# Changes to a nanobody against a bacterial DsrE/DsrF-like protein

The nanobody covered a surface formed by the end of a helix, the turn leading from it into a strand, and several neighbouring loops. The target was a bacterial DsrE/DsrF-like family protein, and the sequence used may represent one domain of it. All structures and binding outcomes described here came from computational prediction, and none was measured experimentally.

Target sequence: MKKILVSLGVSLLLTTSSFADDNSAKGLNIIITSGDAQTQMMGMVLSTMTLKQGKEVNMTLCSNAGDLAIKNTESPKLKPQDKSPKMLLDNLIKNGAKVQVCPLYLPNIEKTESDLIDGVTVAKPNEVASKLLDKNYQNLSY

Starting nanobody: EVQLVESGGGVVQPGGSLRLSCVASRISVSKSAMAWYRQTPGNQRDWLATISPAGSLNYADSVKGRFTVSRDNAKNTVYLQMNSLRPEDTALYYCRDGFDDYWGQGTLVTVSS

Predicted structure:
């Protein structure tokens, strides 16, 4: 049901669609640690749906999941769509998700920031902690 | 049905600046992931920058710090401000609606002395 707000003093207000209560979070903070392709894909799909709802995605790739962010690596394609976690990760970045790797990841595999795919940065622990503590975000870990 | 029309391309000297525009019709730029890409002859289109519906900004490493994506919801327009241009920035520049995968026709940028 559309809800129209019109008055003499506020006639500049546009009509609005009837929405569900807008008490939802501003976005999703998701930490992915698993190296398992199906587990990683679930995180990618949920993040994709979050972006499509107009919400923010802050994704941090740690441990074995950090490998997804390294240039020239592949991840397995999964049925039924024949898409991989890395393909969805690429799309997430290009659709506005903020993607970082944990600061422990690169030094422990003897790689540098230049080895990361475009659009991925190294997380700052205090900034990740602040996002995780922000009540306007939902937190999810895989 | 959806149309994205890029403009603002041209010839500029190294170190110069250009501002590209992408006017959208039949979609709202505020409700999609609007992105800029570029293409050189014989190559695939390279992603450069995205503004998400939430206003989140992402940049490819090659342009970070030099290019800025923005939008004007009232004009249904997305912009790419390009500063400190280099000859390797010479390309055909495209606007994209990332959710529904619509592309514009492109606007040519040439950086040469």
């Amino acid at each position: 049901m559309k809800k129209i707000l019109v008055s003499l003093g506020v006639s500049l207000l546009l009509t609005t669609s009837s929405f569900a209560d807008d008490n939802s979070a501003k976005g999703l903070n998701i930490i992915i640690t698993s190296g398992d392709a199906q587990t990683q894909m679930m995180g990618m799909v949920l993040s994709t749906m979050t972006l499509k709802q107009g919400k923010e995605v802050n994704m941090t790739l740690c441990s074995n999941a950090g490998d997804l962010a390294i240039k020239n690596t592949e991840s397995p394609k999964l049925k039924p769509q024949d898409k991989s976690p890395k393909m969805l990760l690429d799309n997430l970045i290009k659709n506005g998700a903020k993607v970082q790797v944990c600061p422990l990841y690169l030094p422990n595999i003897e790689k540098t920031e230049s080895d990361l795919i475009d659009g991925v940065t190294v997380a700052k622990p205090n900034e990740v902690a602040s996002k995780l503590l922000d009540k306007n975000y939902q937190n999810l870990s895989y | 049905e959806v149309q994205l029309v890029e403009s603002g391309g041209g010839v500029v000297q190294p170190g110069g600046s250009l501002r590209l525009s992408c006017v959208a019709s039949r979609i709202s730029v505020s409700k999609s992931a609007m992105a800029w890409y570029r293409q050189t002859p014989g190559n695939q289109r390279d992603w450069l920058a995205t503004i998400s519906p939430a206003g989140s900004l992402n940049y490819a490493d090659s342009v970070k710090g030099r290019f800025t994506v923005s939008r004007d919801n009232a004009k249904n327009t997305v912009y790419l401000q390009m500063n400190s241009l280099r000859p390797e920035d010479t390309a055909l520049y495209y606007c994209r609606d990332g959710f529904d995968d619509y592309w514009g026709q492109g606007t040519l940028v040439t950086v040469s002395s």

Residues are numbered sequentially along each chain, not by an antibody numbering scheme. On the target, the helix ended in Ile93, Lys94 and Asn95, and the chain turned through Gly96 and Ala97 to Lys98. The binding surface also included Lys52, Gly54 and Glu56, and a loop carrying Asp118 and Gly119.

The starting nanobody met this surface with all three of its variable loops (CDR1, CDR2 and CDR3) and with framework residues Trp47 and Asp61. Each variant was made from the running best and compared with it.

## F99K

Phe99, in the binder's CDR3, packed against the target's Leu51, Lys52 and Asn95. The predicted effect of F99K was favorable for binding, and the change was carried forward.

The lysine only grazed target Lys52, but contacts changed elsewhere. Binder Ser52, Ala54 and Asn58 gained packing against target Gly96, Glu56 and Ile93, respectively. Binder Trp47 lost its contact with target Gly119, Pro53 lost target Gly54, and Leu57 lost a backbone hydrogen bond to target Lys98. Removing the ring may have let CDR2 settle differently, since the lysine itself added little contact.

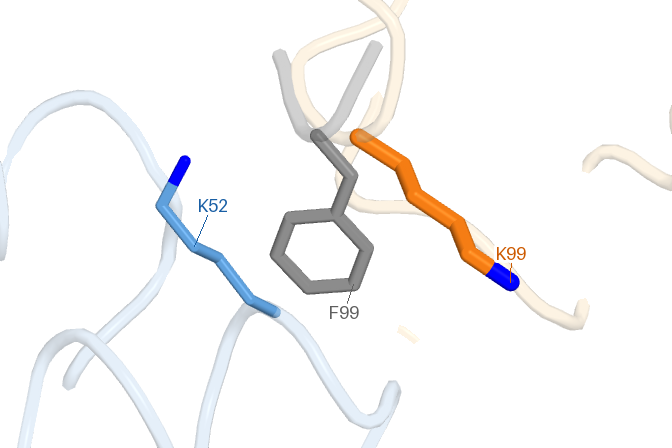
F99K near target Lys52, with the earlier binder laid onto the new pose, the old side chain in gray, the new one in orange and target residues in blue. Only one of the repeated predictions is pictured each time, with dashes for its possible hydrogen bonds; a bond that most other predictions lack is treated as absent in the text.

## S56N

Ser56, in the binder's CDR2, had no consistent contact with the target. S56N was likely an improvement in predicted binding and became part of the running best.

The asparagine formed a hydrogen bond to the backbone of target Gly96 and packed against Lys98. Its amide extends farther than a serine hydroxyl, which probably allowed it to reach a backbone group that the shorter residue could not engage.

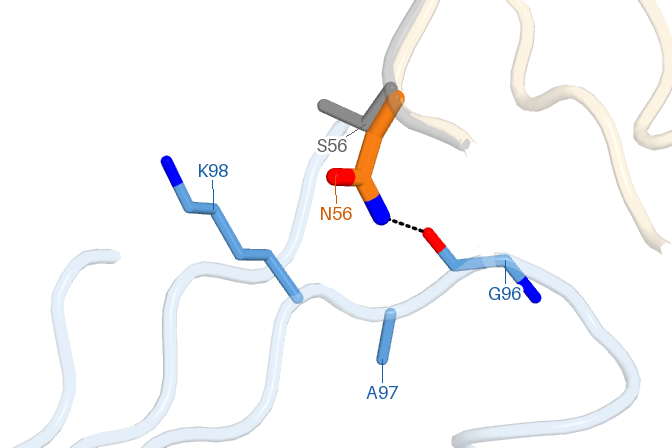
S56N beside target Gly96, Ala97 and Lys98.

## L57E

Leu57, the next residue in the binder's CDR2, had no lasting target contact in the running best. L57E made predicted binding essentially no different, and leucine was retained.

The glutamate also found no regular partner. Exchanging a hydrophobic side chain for a charged one probably mattered little because neither engaged the target.

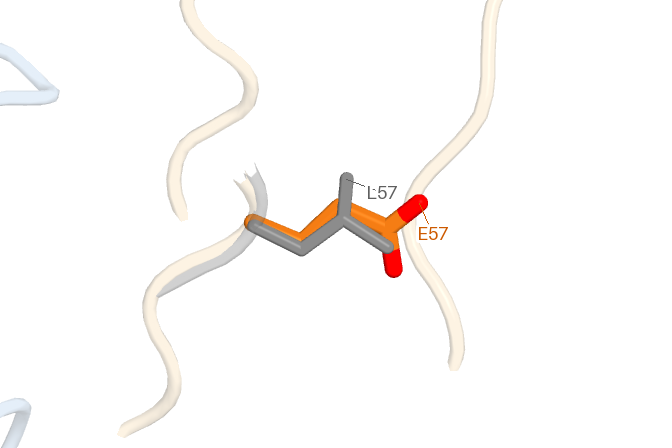
L57E, with no target residue close enough to be drawn.

## N56L

Binder Asn56 hydrogen-bonded to the backbone of target Gly96 and lay against Lys98. Under N56L, predicted affinity for the target went down sharply, and asparagine was kept.

The variant could not be placed on the target with confidence, so it offered no reliable contacts to examine. Leucine is similar to asparagine in size, but its side chain cannot form hydrogen bonds. With serine also less favored, this position appeared to need both reach and polarity.

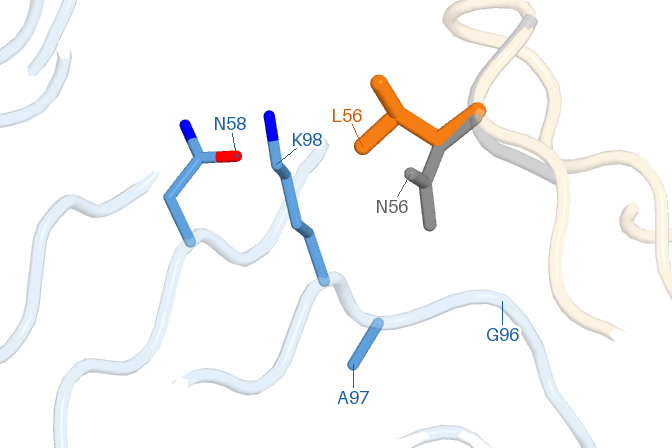
N56L laid onto the earlier design's pose, near target Gly96, Ala97 and Lys98.

## P53V+A54G

In the binder's CDR2, Pro53 had no stable target contact, while Ala54 packed against target Glu56. According to the model, P53V+A54G likely enhanced binding, and both changes were carried forward.

Val53 lightly touched target Gly54, and the binder's new Gly54 kept only a marginal contact with Glu56. Binder Thr50 gained packing against target Gly96. Replacing proline and introducing glycine both relax backbone restrictions, so the loop may have fitted the surface more easily. Neither change was tested alone, and the gain could not be assigned to either.

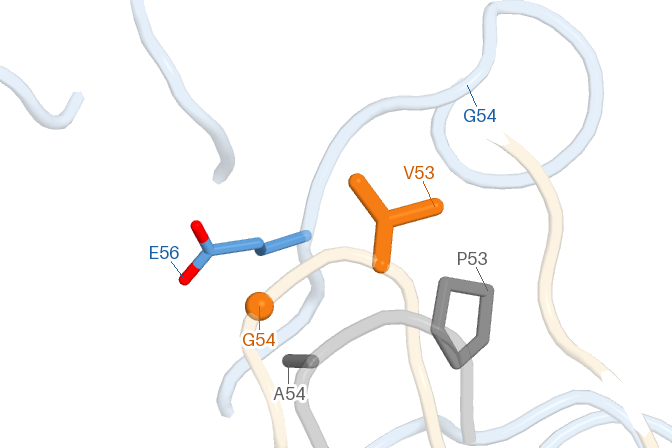
P53V+A54G near target Gly54 and Glu56.

## D101Y

Asp101, in the binder's CDR3, made no persistent contact with the target. The predicted effect of D101Y was strongly unfavorable for binding, and the change was dropped.

No dependable binding arrangement emerged, and the earlier contacts did not explain the loss. The aspartate may have helped shape CDR3, or the bulky ring may have disturbed that loop.

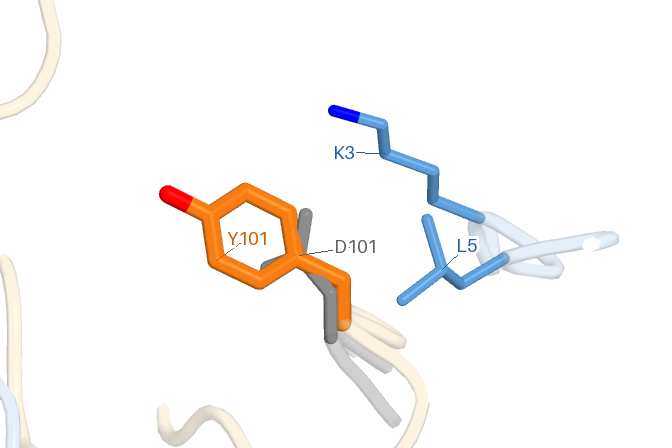
D101Y laid onto the earlier design's pose, with target Lys3 and Leu5.

## V53R

Val53, in the binder's CDR2, only brushed target Gly54. V53R was likely a major setback for predicted binding, so valine remained.

The arginine formed a hydrogen bond to the backbone of target Gly54, but the nanobody shifted on the target and its Thr50 lost packing against Gly96. Accommodating the long, charged side chain probably cost more in overall fit than the new bond returned.

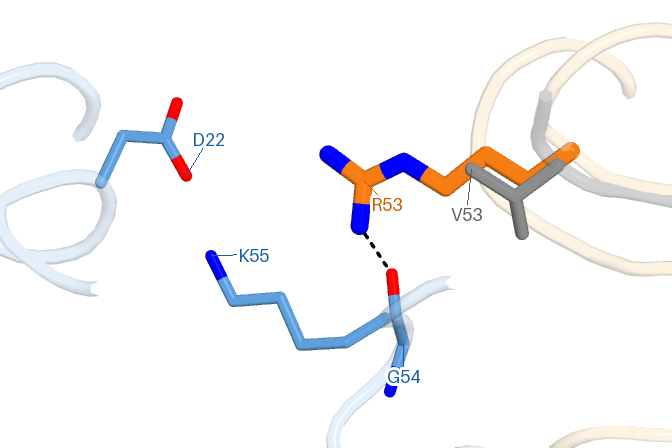
V53R near target Asp22, Gly54 and Lys55.

## A35L

Ala35, in the binder's CDR1, made glancing contact with target Lys94. A35L made predicted binding weaker and was not adopted.

The leucine reached both Lys94 and Asn95 but packed firmly against neither. These contacts did not account for the decline, although the larger side chain may have crowded neighbouring binder residues.

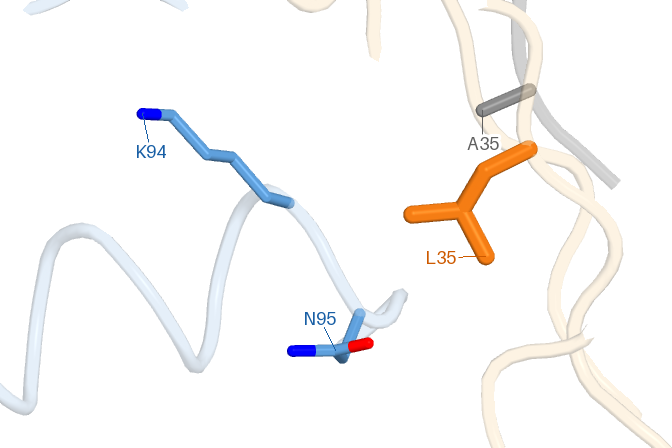
A35L beside target Lys94 and Asn95.

## T50I

Thr50, in the binder's CDR2, hydrogen-bonded to the backbone of target Lys94 and packed against Lys94, Asn95 and Gly96. Under T50I, modelled affinity fell steeply, and threonine was retained.

Isoleucine packed against the same residues but lost the hydrogen bond. Both side chains branch close to the backbone, and only threonine carries a hydroxyl. Carbonyl groups at the end of a helix lack their usual partners within it, so covering one with a nonpolar group was probably costly.

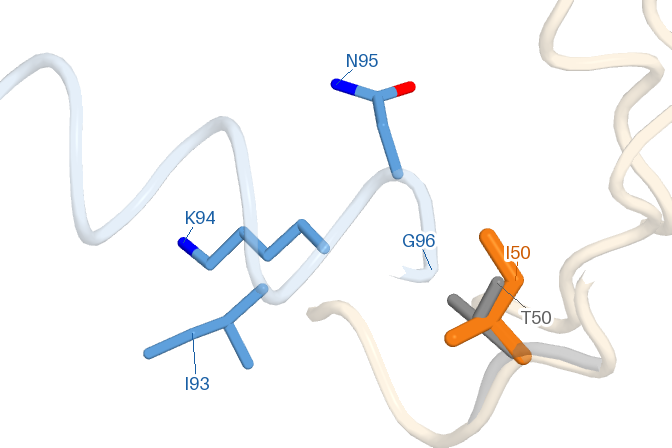
T50I against target Ile93, Lys94, Asn95 and Gly96.

## K31D+D100H

Lys31, in the binder's CDR1, skimmed target Gly54, and Asp100 in CDR3 had no regular target contact. The model indicated that K31D+D100H likely diminished binding, and neither change was kept.

Neither new residue engaged the target consistently, although binder Ala33 regained packing against target Asn95. The contacts gave no clear reason for the decline. Both changes altered charge, and their effects could not be separated.

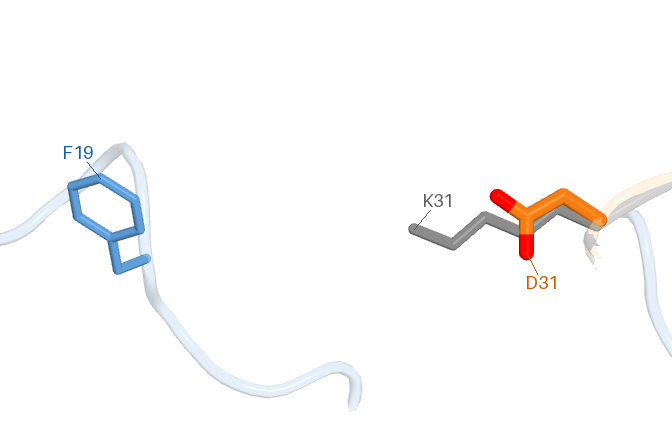
The K31D change, shown with target Phe19.

## K99R

Lys99, in the binder's CDR3, was in faint contact with target Lys52. The predicted effect of K99R was roughly neutral for binding, and lysine stayed in the running best.

The arginine packed against target Gly54, with no evident benefit. The similar performance of two flexible, basic residues was consistent with the earlier gain having come from removing phenylalanine, although a contribution from positive charge could not be excluded.

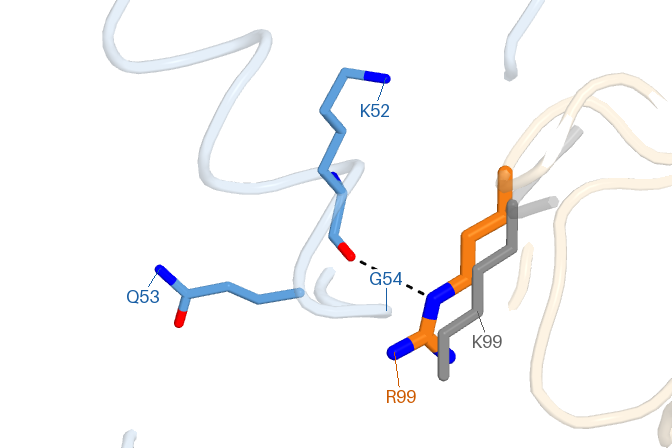
K99R near target Lys52, Gln53 and Gly54.

## Y59F

Tyr59, in the binder's CDR2, formed a backbone-to-backbone hydrogen bond with target Gly119. Y59F was likely a wash for predicted binding and was not carried forward.

Phenylalanine preserved the bond. Because the interaction used only main-chain atoms, the tyrosine hydroxyl appeared to be dispensable.

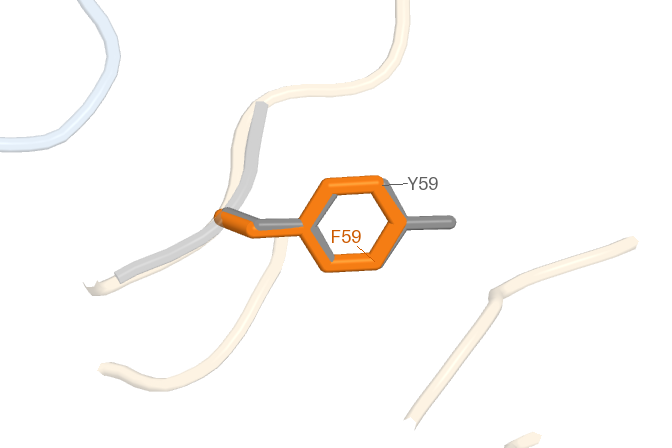
Y59F, with no target residue near enough to be shown.

## N58Y

Asn58, in the binder's CDR2, hydrogen-bonded to the backbones of target Ile93 and Ala97 and also packed against Ile93. N58Y made predicted binding much weaker, and asparagine was retained.

The model found no convincing placement for the variant. A compact amide can both donate and accept hydrogen bonds, which suited it to bridging the helix end and the adjoining turn. Tyrosine, with its hydroxyl at the far end of a large ring, probably could not reproduce that geometry.

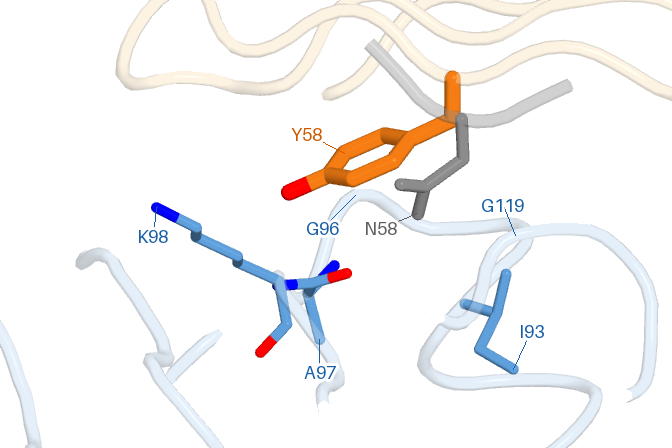
N58Y near target Ile93, Gly96, Ala97, Lys98 and Gly119.

## Y59F+Y102H

Binder Tyr59 made its main-chain hydrogen bond with target Gly119, while Tyr102 in CDR3 had no sustained target contact. Under Y59F+Y102H, predicted affinity held about steady, and the running best was unchanged.

Phe59 again kept the bond, and His102 did not engage the target. Since Y59F alone had been about neutral, Y102H also appeared to have little effect.

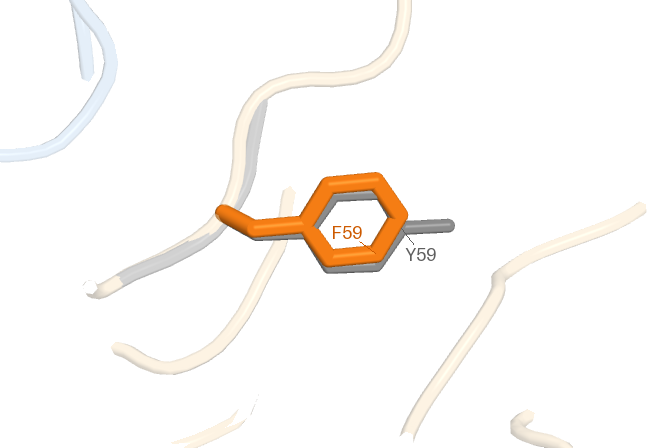
The Y59F change, with no target residue within drawing range.

## N58L

Binder Asn58 linked the backbones of target Ile93 and Ala97 through hydrogen bonds and rested against Ile93. By the model's account, N58L likely diminished binding greatly, and the change was discarded.

As with tyrosine, the variant's position on the target was uncertain. Leucine is much closer to asparagine in size, so excess bulk alone was unlikely to explain both results. The loss of the amide's hydrogen bonds was the simplest shared explanation.

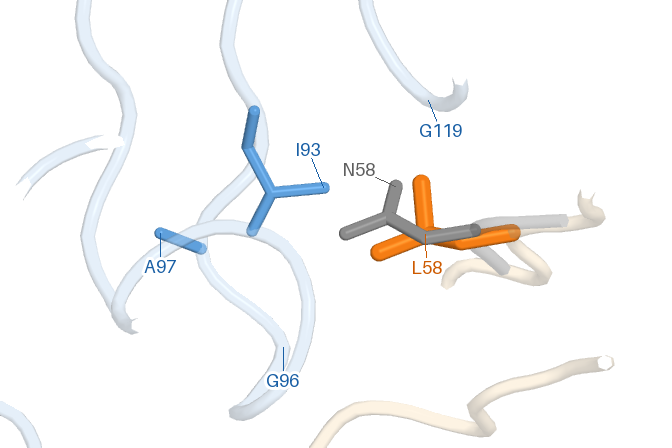
N58L near target Ile93, Gly96, Ala97 and Gly119.

## G54E

The binder's Gly54, in CDR2, made minimal contact with target Glu56. The predicted effect of G54E was unfavorable for binding, and glycine was kept.

The glutamate packed against Glu56, bringing two negative charges together. Their repulsion probably outweighed the added contact, and the loss of glycine's flexibility may also have contributed.

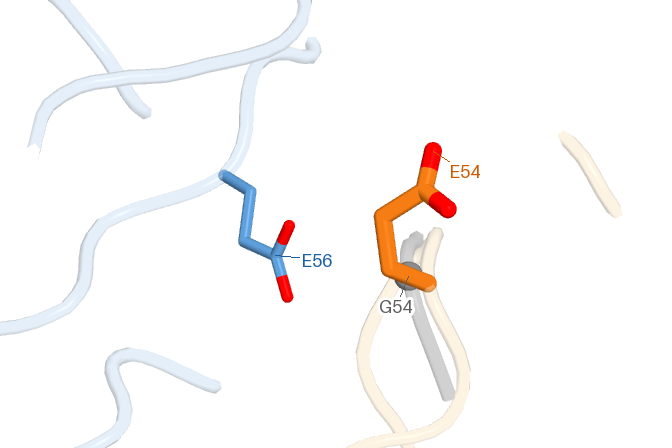
G54E beside target Glu56.

## The resulting design

The best design overall carried F99K+S56N+P53V+A54G. Its predicted binding was far better than that of the starting nanobody, and its interface was modelled with confidence.

Final nanobody: EVQLVESGGGVVQPGGSLRLSCVASRISVSKSAMAWYRQTPGNQRDWLATISVGGNLNYADSVKGRFTVSRDNAKNTVYLQMNSLRPEDTALYYCRDGKDDYWGQGTLVTVSS

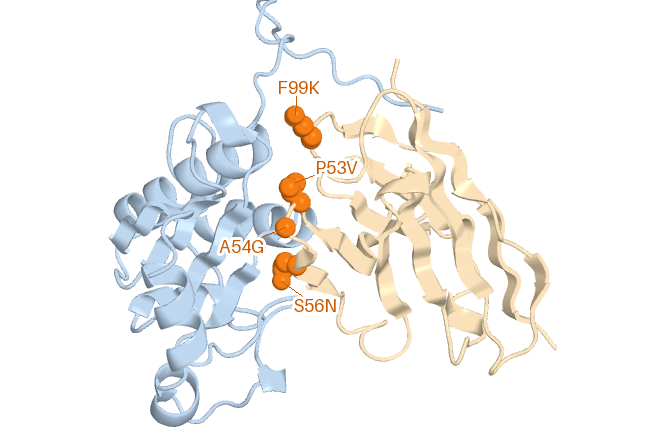
The whole final complex, with the target in pale blue, the binder in pale orange and the side chains that differ from the start as orange spheres.

## What the target wanted from a binder

The predictions favored compact polar side chains in CDR2 that hydrogen-bonded to the target's backbone at the helix end and turn. Binder Thr50 engaged Lys94, Asn56 engaged Gly96, and Asn58 engaged Ile93 and Ala97. Every hydrophobic or aromatic replacement tried at these positions caused a large predicted loss.

Around this core, binder Trp47 packed against target Ile93 and Lys94, Ser52 packed against Gly96, and Arg96 hydrogen-bonded to Asn95. Binder Asp61 formed a salt bridge with target Lys71 and a backbone hydrogen bond to Asp118, despite lying near that residue's negative charge. None of these binder positions was varied. Binder position 59 bound target Gly119 through its main chain and accepted either tyrosine or phenylalanine.

Elsewhere in the binder, the predictions favored a flexible, basic residue over phenylalanine at position 99 and the Val53 and Gly54 pair in CDR2, while positions 57 and 102 tolerated the changes tried. They disfavored larger side chains at 35 and 53, tyrosine in place of Asp101, the K31D+D100H combination, and a negative charge at 54 facing target Glu56. Above all, they disfavored giving up hydrogen bonds to the target's backbone for hydrophobic bulk.